Side-chain swaps in a nanobody designed against benzoylsuccinyl-CoA thiolase

The starting design was a 123-residue nanobody modelled against a bacterial benzoylsuccinyl-CoA thiolase, of which the sequence used may represent a single domain. It sat with its third complementarity-determining region (CDR3) across the target's strands and neighbouring loops, flanked by CDR1 and CDR2.

Target sequence: MGGSTVANEQKTRVAAQEGWFVVDEKPRLIGLHDASSGSYFFPKDVSIVRAPGHAEAELKEVELSQTGKLWSYTTNHYQPPEPYVSPDPFVPYTVAAVELTKERMVVLGQLAAGVDPATLEVGQEMELVLGTLYEDDEHEYVVWNWRPTGAEAA

Starting nanobody sequence: QVQLQESGGGLVQAGGSLRLSCAASGRTDSIDAMGWFRQAPGKEREFVTAILWKRGHPNYADSVKGRFTISRDNAKNTAYLQMNSLKPEDTAVYYCAGSIFPFLGIQELYEYWGQGTQVTVSS

Residues were numbered sequentially along each chain, without an antibody numbering scheme. In CDR3, Ile100, Phe101, Pro102 and Phe103 covered a patch formed by target Gln17, Pro43, Val143 and Trp144, while Ile106 and Leu109 lay against target Tyr93, Leu108 and Gln110. In CDR2, Leu52 and His57 met target Tyr134, and Arg55 formed a salt bridge with target Glu18. From CDR1, Arg27 touched target Val49 and Asp32 touched target Gln17.

All structures, and all gains or losses in binding, were computed rather than measured. In each round, a script made one or more swaps in the best design so far, termed the reference.

The first round changed phenylalanine 101 to tyrosine and proline 102 to valine, and the predicted result was an increase in binding. Tyr101 kept the old ring's contacts with target Pro43 and Trp144 and added Trp20, while Val102 exchanged target Trp144 for Leu133. The pose shifted, and target Gln17 gained hydrogen bonds to binder Asp32 and the Ile100 backbone, although some packing was lost, including that of binder Arg27. Removing proline may have freed the loop to settle around Gln17, but this round could not separate the two swaps. Both were carried forward.

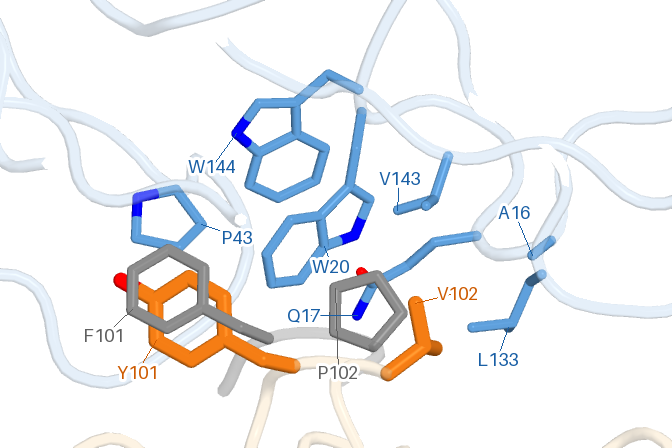
Phenylalanine 101 to tyrosine and proline 102 to valine, with old side chains in gray, new ones in orange, and target residues including Gln17, Trp20 and Trp144 in blue. Throughout, dashed lines are the polar contacts of just the one model drawn; some don't hold up in repeat predictions, and the text doesn't count them.

After the swap of isoleucine 106 to glycine, predicted affinity improved. Isoleucine had rested against target Tyr93 and Val95, whereas glycine only grazed Asn76 and Val95. Binder Arg55 also lost its salt bridge to target Glu18 and its hydrogen bond to the target's Ala15 backbone. These losses did not explain the gain, though glycine may have relieved crowding or backbone strain. Gly106 entered the reference.

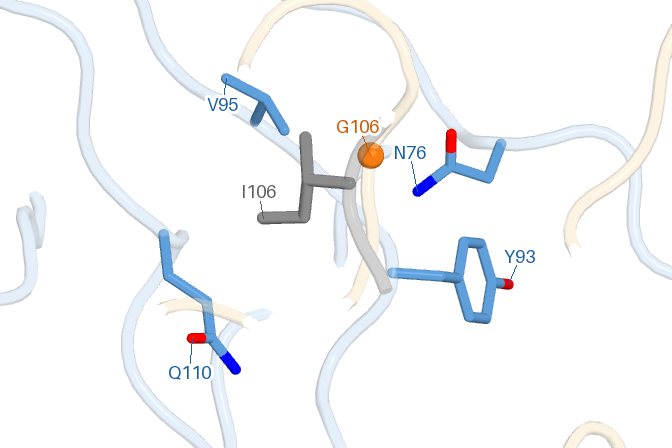
Isoleucine 106 to glycine, beside target Asn76, Tyr93, Val95 and Gln110.

With glycine 105 changed to arginine, the binder was predicted to hold the target about as firmly as before. Glycine had made no lasting contact, and arginine reached target Tyr93. The cost of ordering a long, flexible side chain may have offset this packing. The reference kept Gly105.

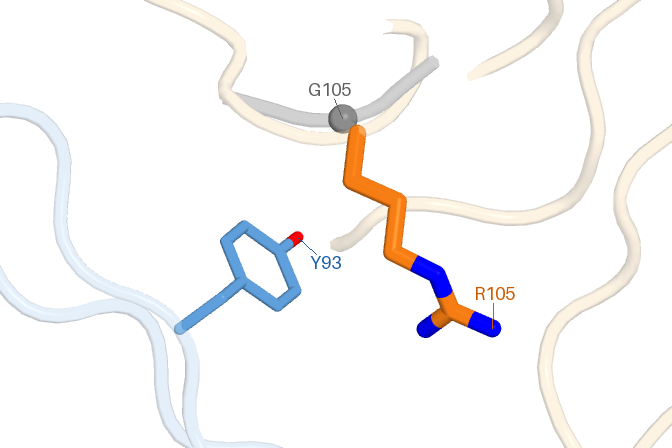
Glycine 105 to arginine, beside target Tyr93.

Applied to the reference, leucine 52 to glutamate was roughly neutral for computed binding and was not kept. In the reference model, this CDR2 leucine touched target Leu133 and Tyr134. Glutamate gave up Leu133 but stayed against Tyr134 and hydrogen-bonded to it, suggesting an even trade of hydrophobic contact for a polar one.

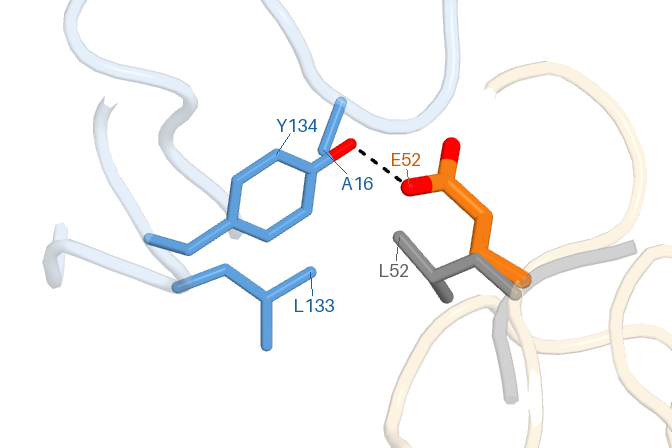
Leucine 52 to glutamate, near target Ala16, Leu133 and Tyr134.

Returning valine 102 to proline produced a predicted decrease in binding. Valine had lain against target Ala16, Gln17 and Leu133, while proline met Gln17, Trp20 and Trp144. The hydrogen bonds from binder Asp32 and the Ile100 backbone to target Gln17 disappeared. Because Tyr101 remained in place, this round isolated a contribution from valine and supported the inference that proline's rigid ring held the loop in a less suitable shape. Val102 was retained.

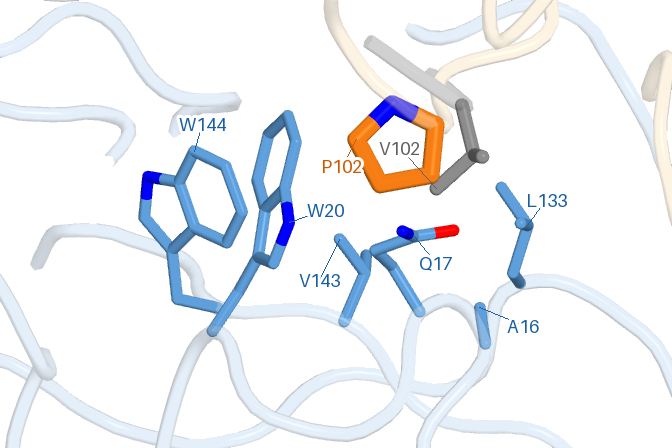
Valine 102 to proline, among target Ala16, Gln17, Trp20, Leu133 and Trp144.

Modelled affinity rose when leucine 109 was changed to phenylalanine. The ring preserved leucine's contacts with target Val95 and Leu108 and extended to target Tyr93 and Gly109, the latter losing its contact with binder Phe103. A broad, flat side chain plausibly covered this largely hydrophobic strand surface better, especially where the target's glycine left room. Phe109 was carried forward.

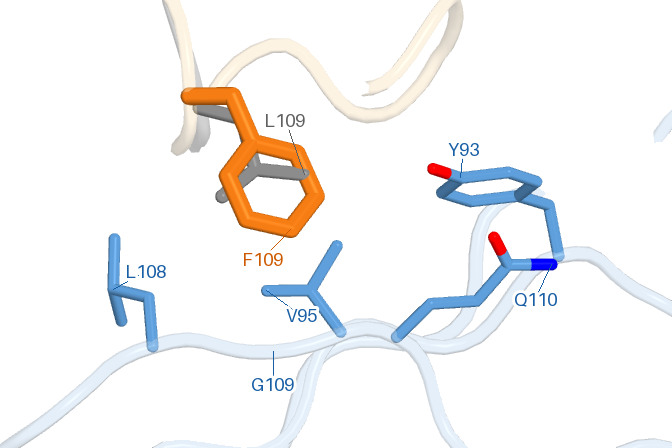
Leucine 109 to phenylalanine, with target Tyr93, Val95, Leu108 and Gly109.

With tyrosine 101 swapped to histidine, the binder was expected to hold the target far less firmly. Both rings touched target Trp20 and Trp144, but a hydrogen bond between the binder's Val102 backbone and target Gln17 was lost. The smaller, more polar imidazole may have been a poorer partner for the tryptophans and unsettled the adjacent backbone. The swap was discarded.

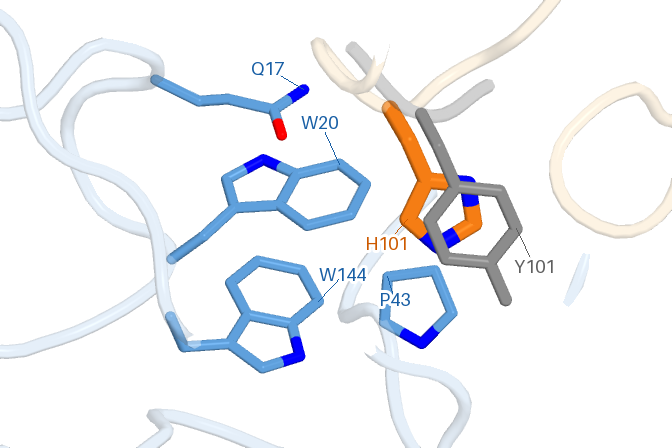
Tyrosine 101 to histidine, with target Gln17, Trp20, Pro43 and Trp144.

Serine 30 to isoleucine, in CDR1, neither clearly favored nor disfavored predicted binding. Serine had no consistent partner, and isoleucine reached target Ser47. A hydrophobic group meeting a small polar residue at the rim probably offered little, and the reference was unchanged.

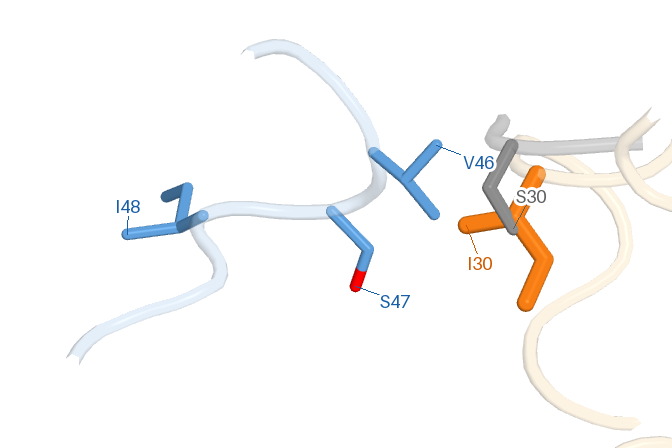
Serine 30 to isoleucine, near target Val46, Ser47 and Ile48.

For aspartate 32 to proline, the computed change in binding was a large decrease. Proline leaned on target Trp20 but could not replace aspartate's hydrogen bond to Gln17. Binder Ile100 also lost its backbone bond to that glutamine and its packing against target Trp20 and Pro43. Binder Arg55 regained its links to target Ala15 and Glu18, which did not compensate. Asp32 thus appeared to help seat CDR3, and it was retained.

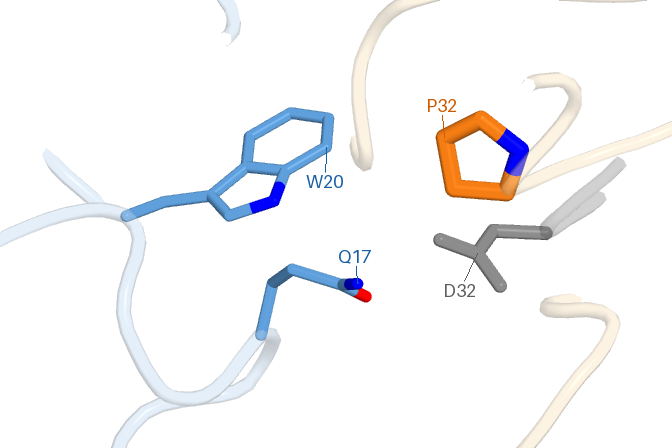
Aspartate 32 to proline, beside target Gln17 and Trp20.

After the paired swaps of arginine 55 to threonine and glycine 105 to phenylalanine, predicted affinity was reduced. Thr55 replaced arginine's packing against target Tyr141 with a hydrogen bond to Tyr134. Phe105 lay against target Tyr93, which glycine had only brushed, and bonded to it through the backbone. The pose shifted, however, and binder Glu108 lost its hydrogen bond and packing with target Thr74. Neither swap could be blamed individually, and neither was kept.

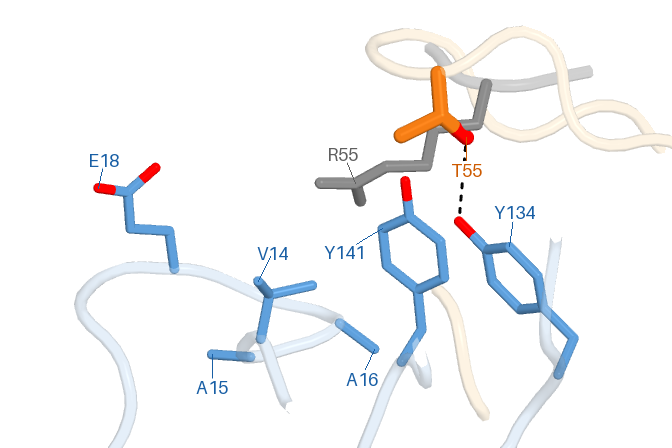
Arginine 55 to threonine, with target Ala15, Glu18, Tyr134 and Tyr141.

With leucine 52 changed to tyrosine and tyrosine 101 to arginine, the binder's predicted hold was far weaker. No reliable pose emerged, so new contacts could not be assigned. A charge beside target Trp20 and Trp144, extra bulk beside target Leu133 and Tyr134, or both could have been responsible. The reference stood.

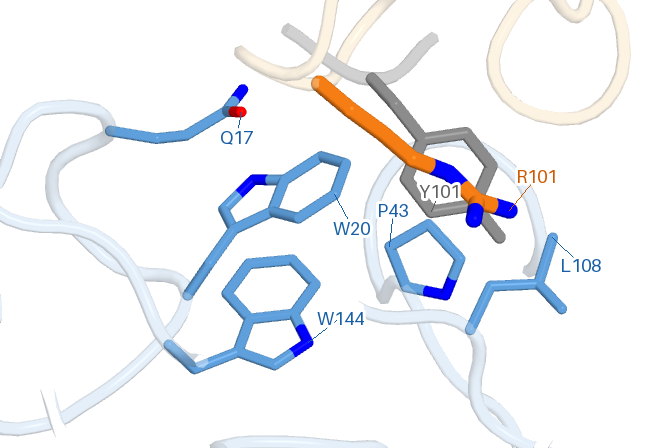
Tyrosine 101 to arginine, with target Gln17, Trp20, Pro43, Leu108 and Trp144.

Applied to the reference, histidine 57 to glutamate strongly disfavored modelled binding. Histidine had rested on target Tyr134, whereas glutamate only skimmed target Glu82 and Pro83. In the shifted pose, binder Arg55 moved onto Tyr134 and binder Val102 left target Ala16. Lost ring-to-ring packing was a likely cause, perhaps compounded by repulsion from Glu82. His57 stayed.

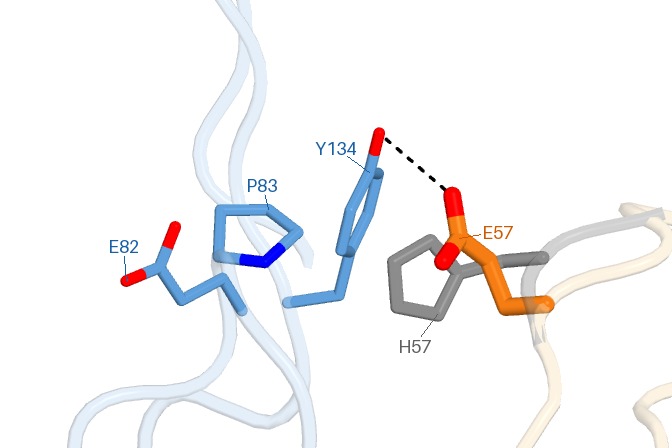
Histidine 57 to glutamate, near target Glu82, Pro83 and Tyr134.

Tyrosine 101 to serine gave a predicted decrease in binding and was set aside. Serine still touched target Trp20 but no longer reached Trp144, and binder Ile100 lost target Pro43. The penalty was smaller than with histidine, so side-chain size alone could not account for this position. The difference may have lain in the Val102 backbone bond to target Gln17, which histidine had disrupted.

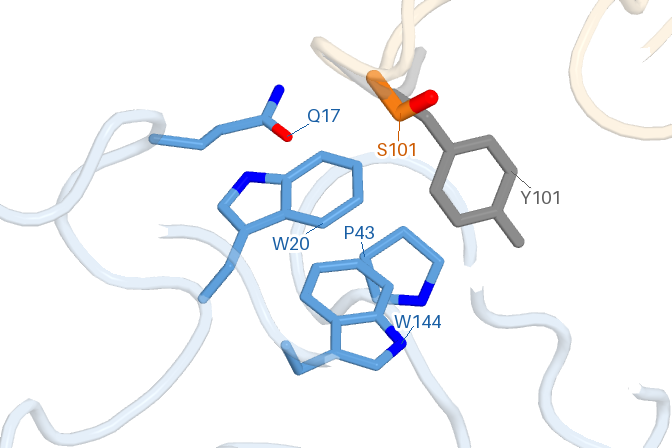
Tyrosine 101 to serine, with target Gln17, Trp20, Pro43 and Trp144.

Computed affinity fell after arginine 55 was changed to histidine. Like threonine, histidine left target Tyr141 and hydrogen-bonded to Tyr134, against which it also packed. Binder Val102 gained contact with target Val143 but lost its backbone bond to Gln17. Both replacements were consistent with a need for arginine's long reach to Tyr141, and Arg55 remained.

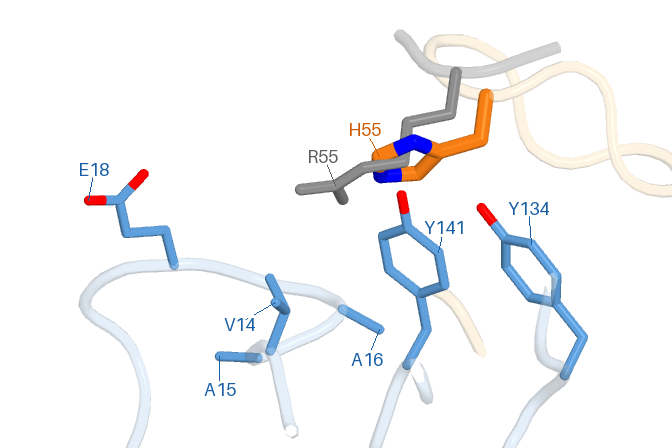
Arginine 55 to histidine, with target Ala15, Glu18, Tyr134 and Tyr141.

With serine 30 swapped to threonine, the binder was predicted to hold on about equally well. Neither residue made a persistent contact with the target, so the added methyl group presumably had nothing to act on. The swap was not adopted.

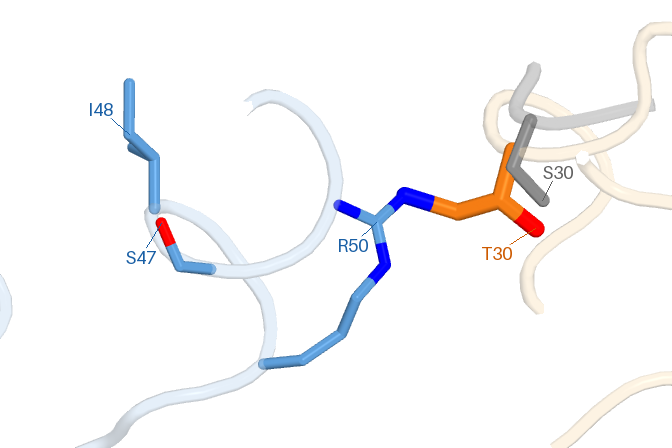
Serine 30 to threonine, near target Ser47, Ile48 and Arg50.

The best design overall was therefore the reference established in the sixth round, carrying Tyr101, Val102, Gly106 and Phe109. It was predicted to bind far better than the starting design, although its interface was modelled with only moderate confidence.

Final nanobody sequence: QVQLQESGGGLVQAGGSLRLSCAASGRTDSIDAMGWFRQAPGKEREFVTAILWKRGHPNYADSVKGRFTISRDNAKNTAYLQMNSLKPEDTAVYYCAGSIYVFLGGQEFYEYWGQGTQVTVSS

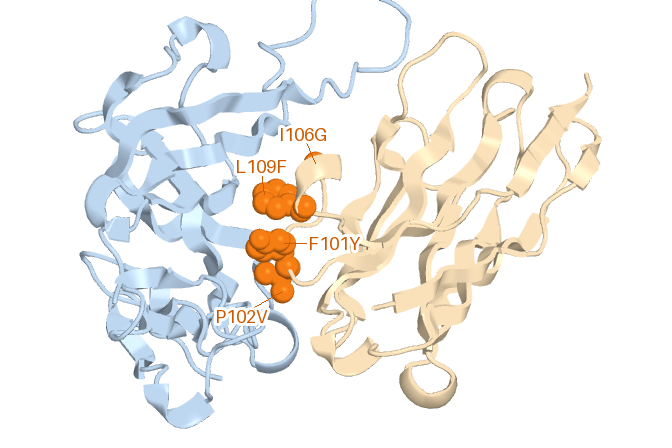
The whole final complex, with the target in pale blue, the binder in pale orange and the side chains that differ from the start as orange spheres.

Taken together, the predictions favored a binder that hydrogen-bonded to target Gln17 and covered the hydrophobic surfaces nearby. The bonds came from Asp32 and the backbones of Ile100 and Val102. The cover came from a large aromatic residue at binder position 101 against target Trp20 and Trp144, and another at 109 over target Tyr93, Val95 and Leu108, with glycine preferred to isoleucine at binder position 106. In CDR2, the models favored a histidine ring at 57 on target Tyr134 and a long arginine at 55 reaching target Tyr141. Binder Phe103, Glu108 and framework Phe47 also lay in the interface, but were never varied.

The predictions disfavored proline at binder positions 32 and 102, smaller polar residues at 101, glutamate at 57 and, on more limited evidence, shorter side chains at 55. Positions 30, 52 and 105 tolerated the single swaps tried without clear benefit. New contacts alone were a poor guide to predicted affinity, whereas every swap that cost a hydrogen bond to target Gln17 lowered it.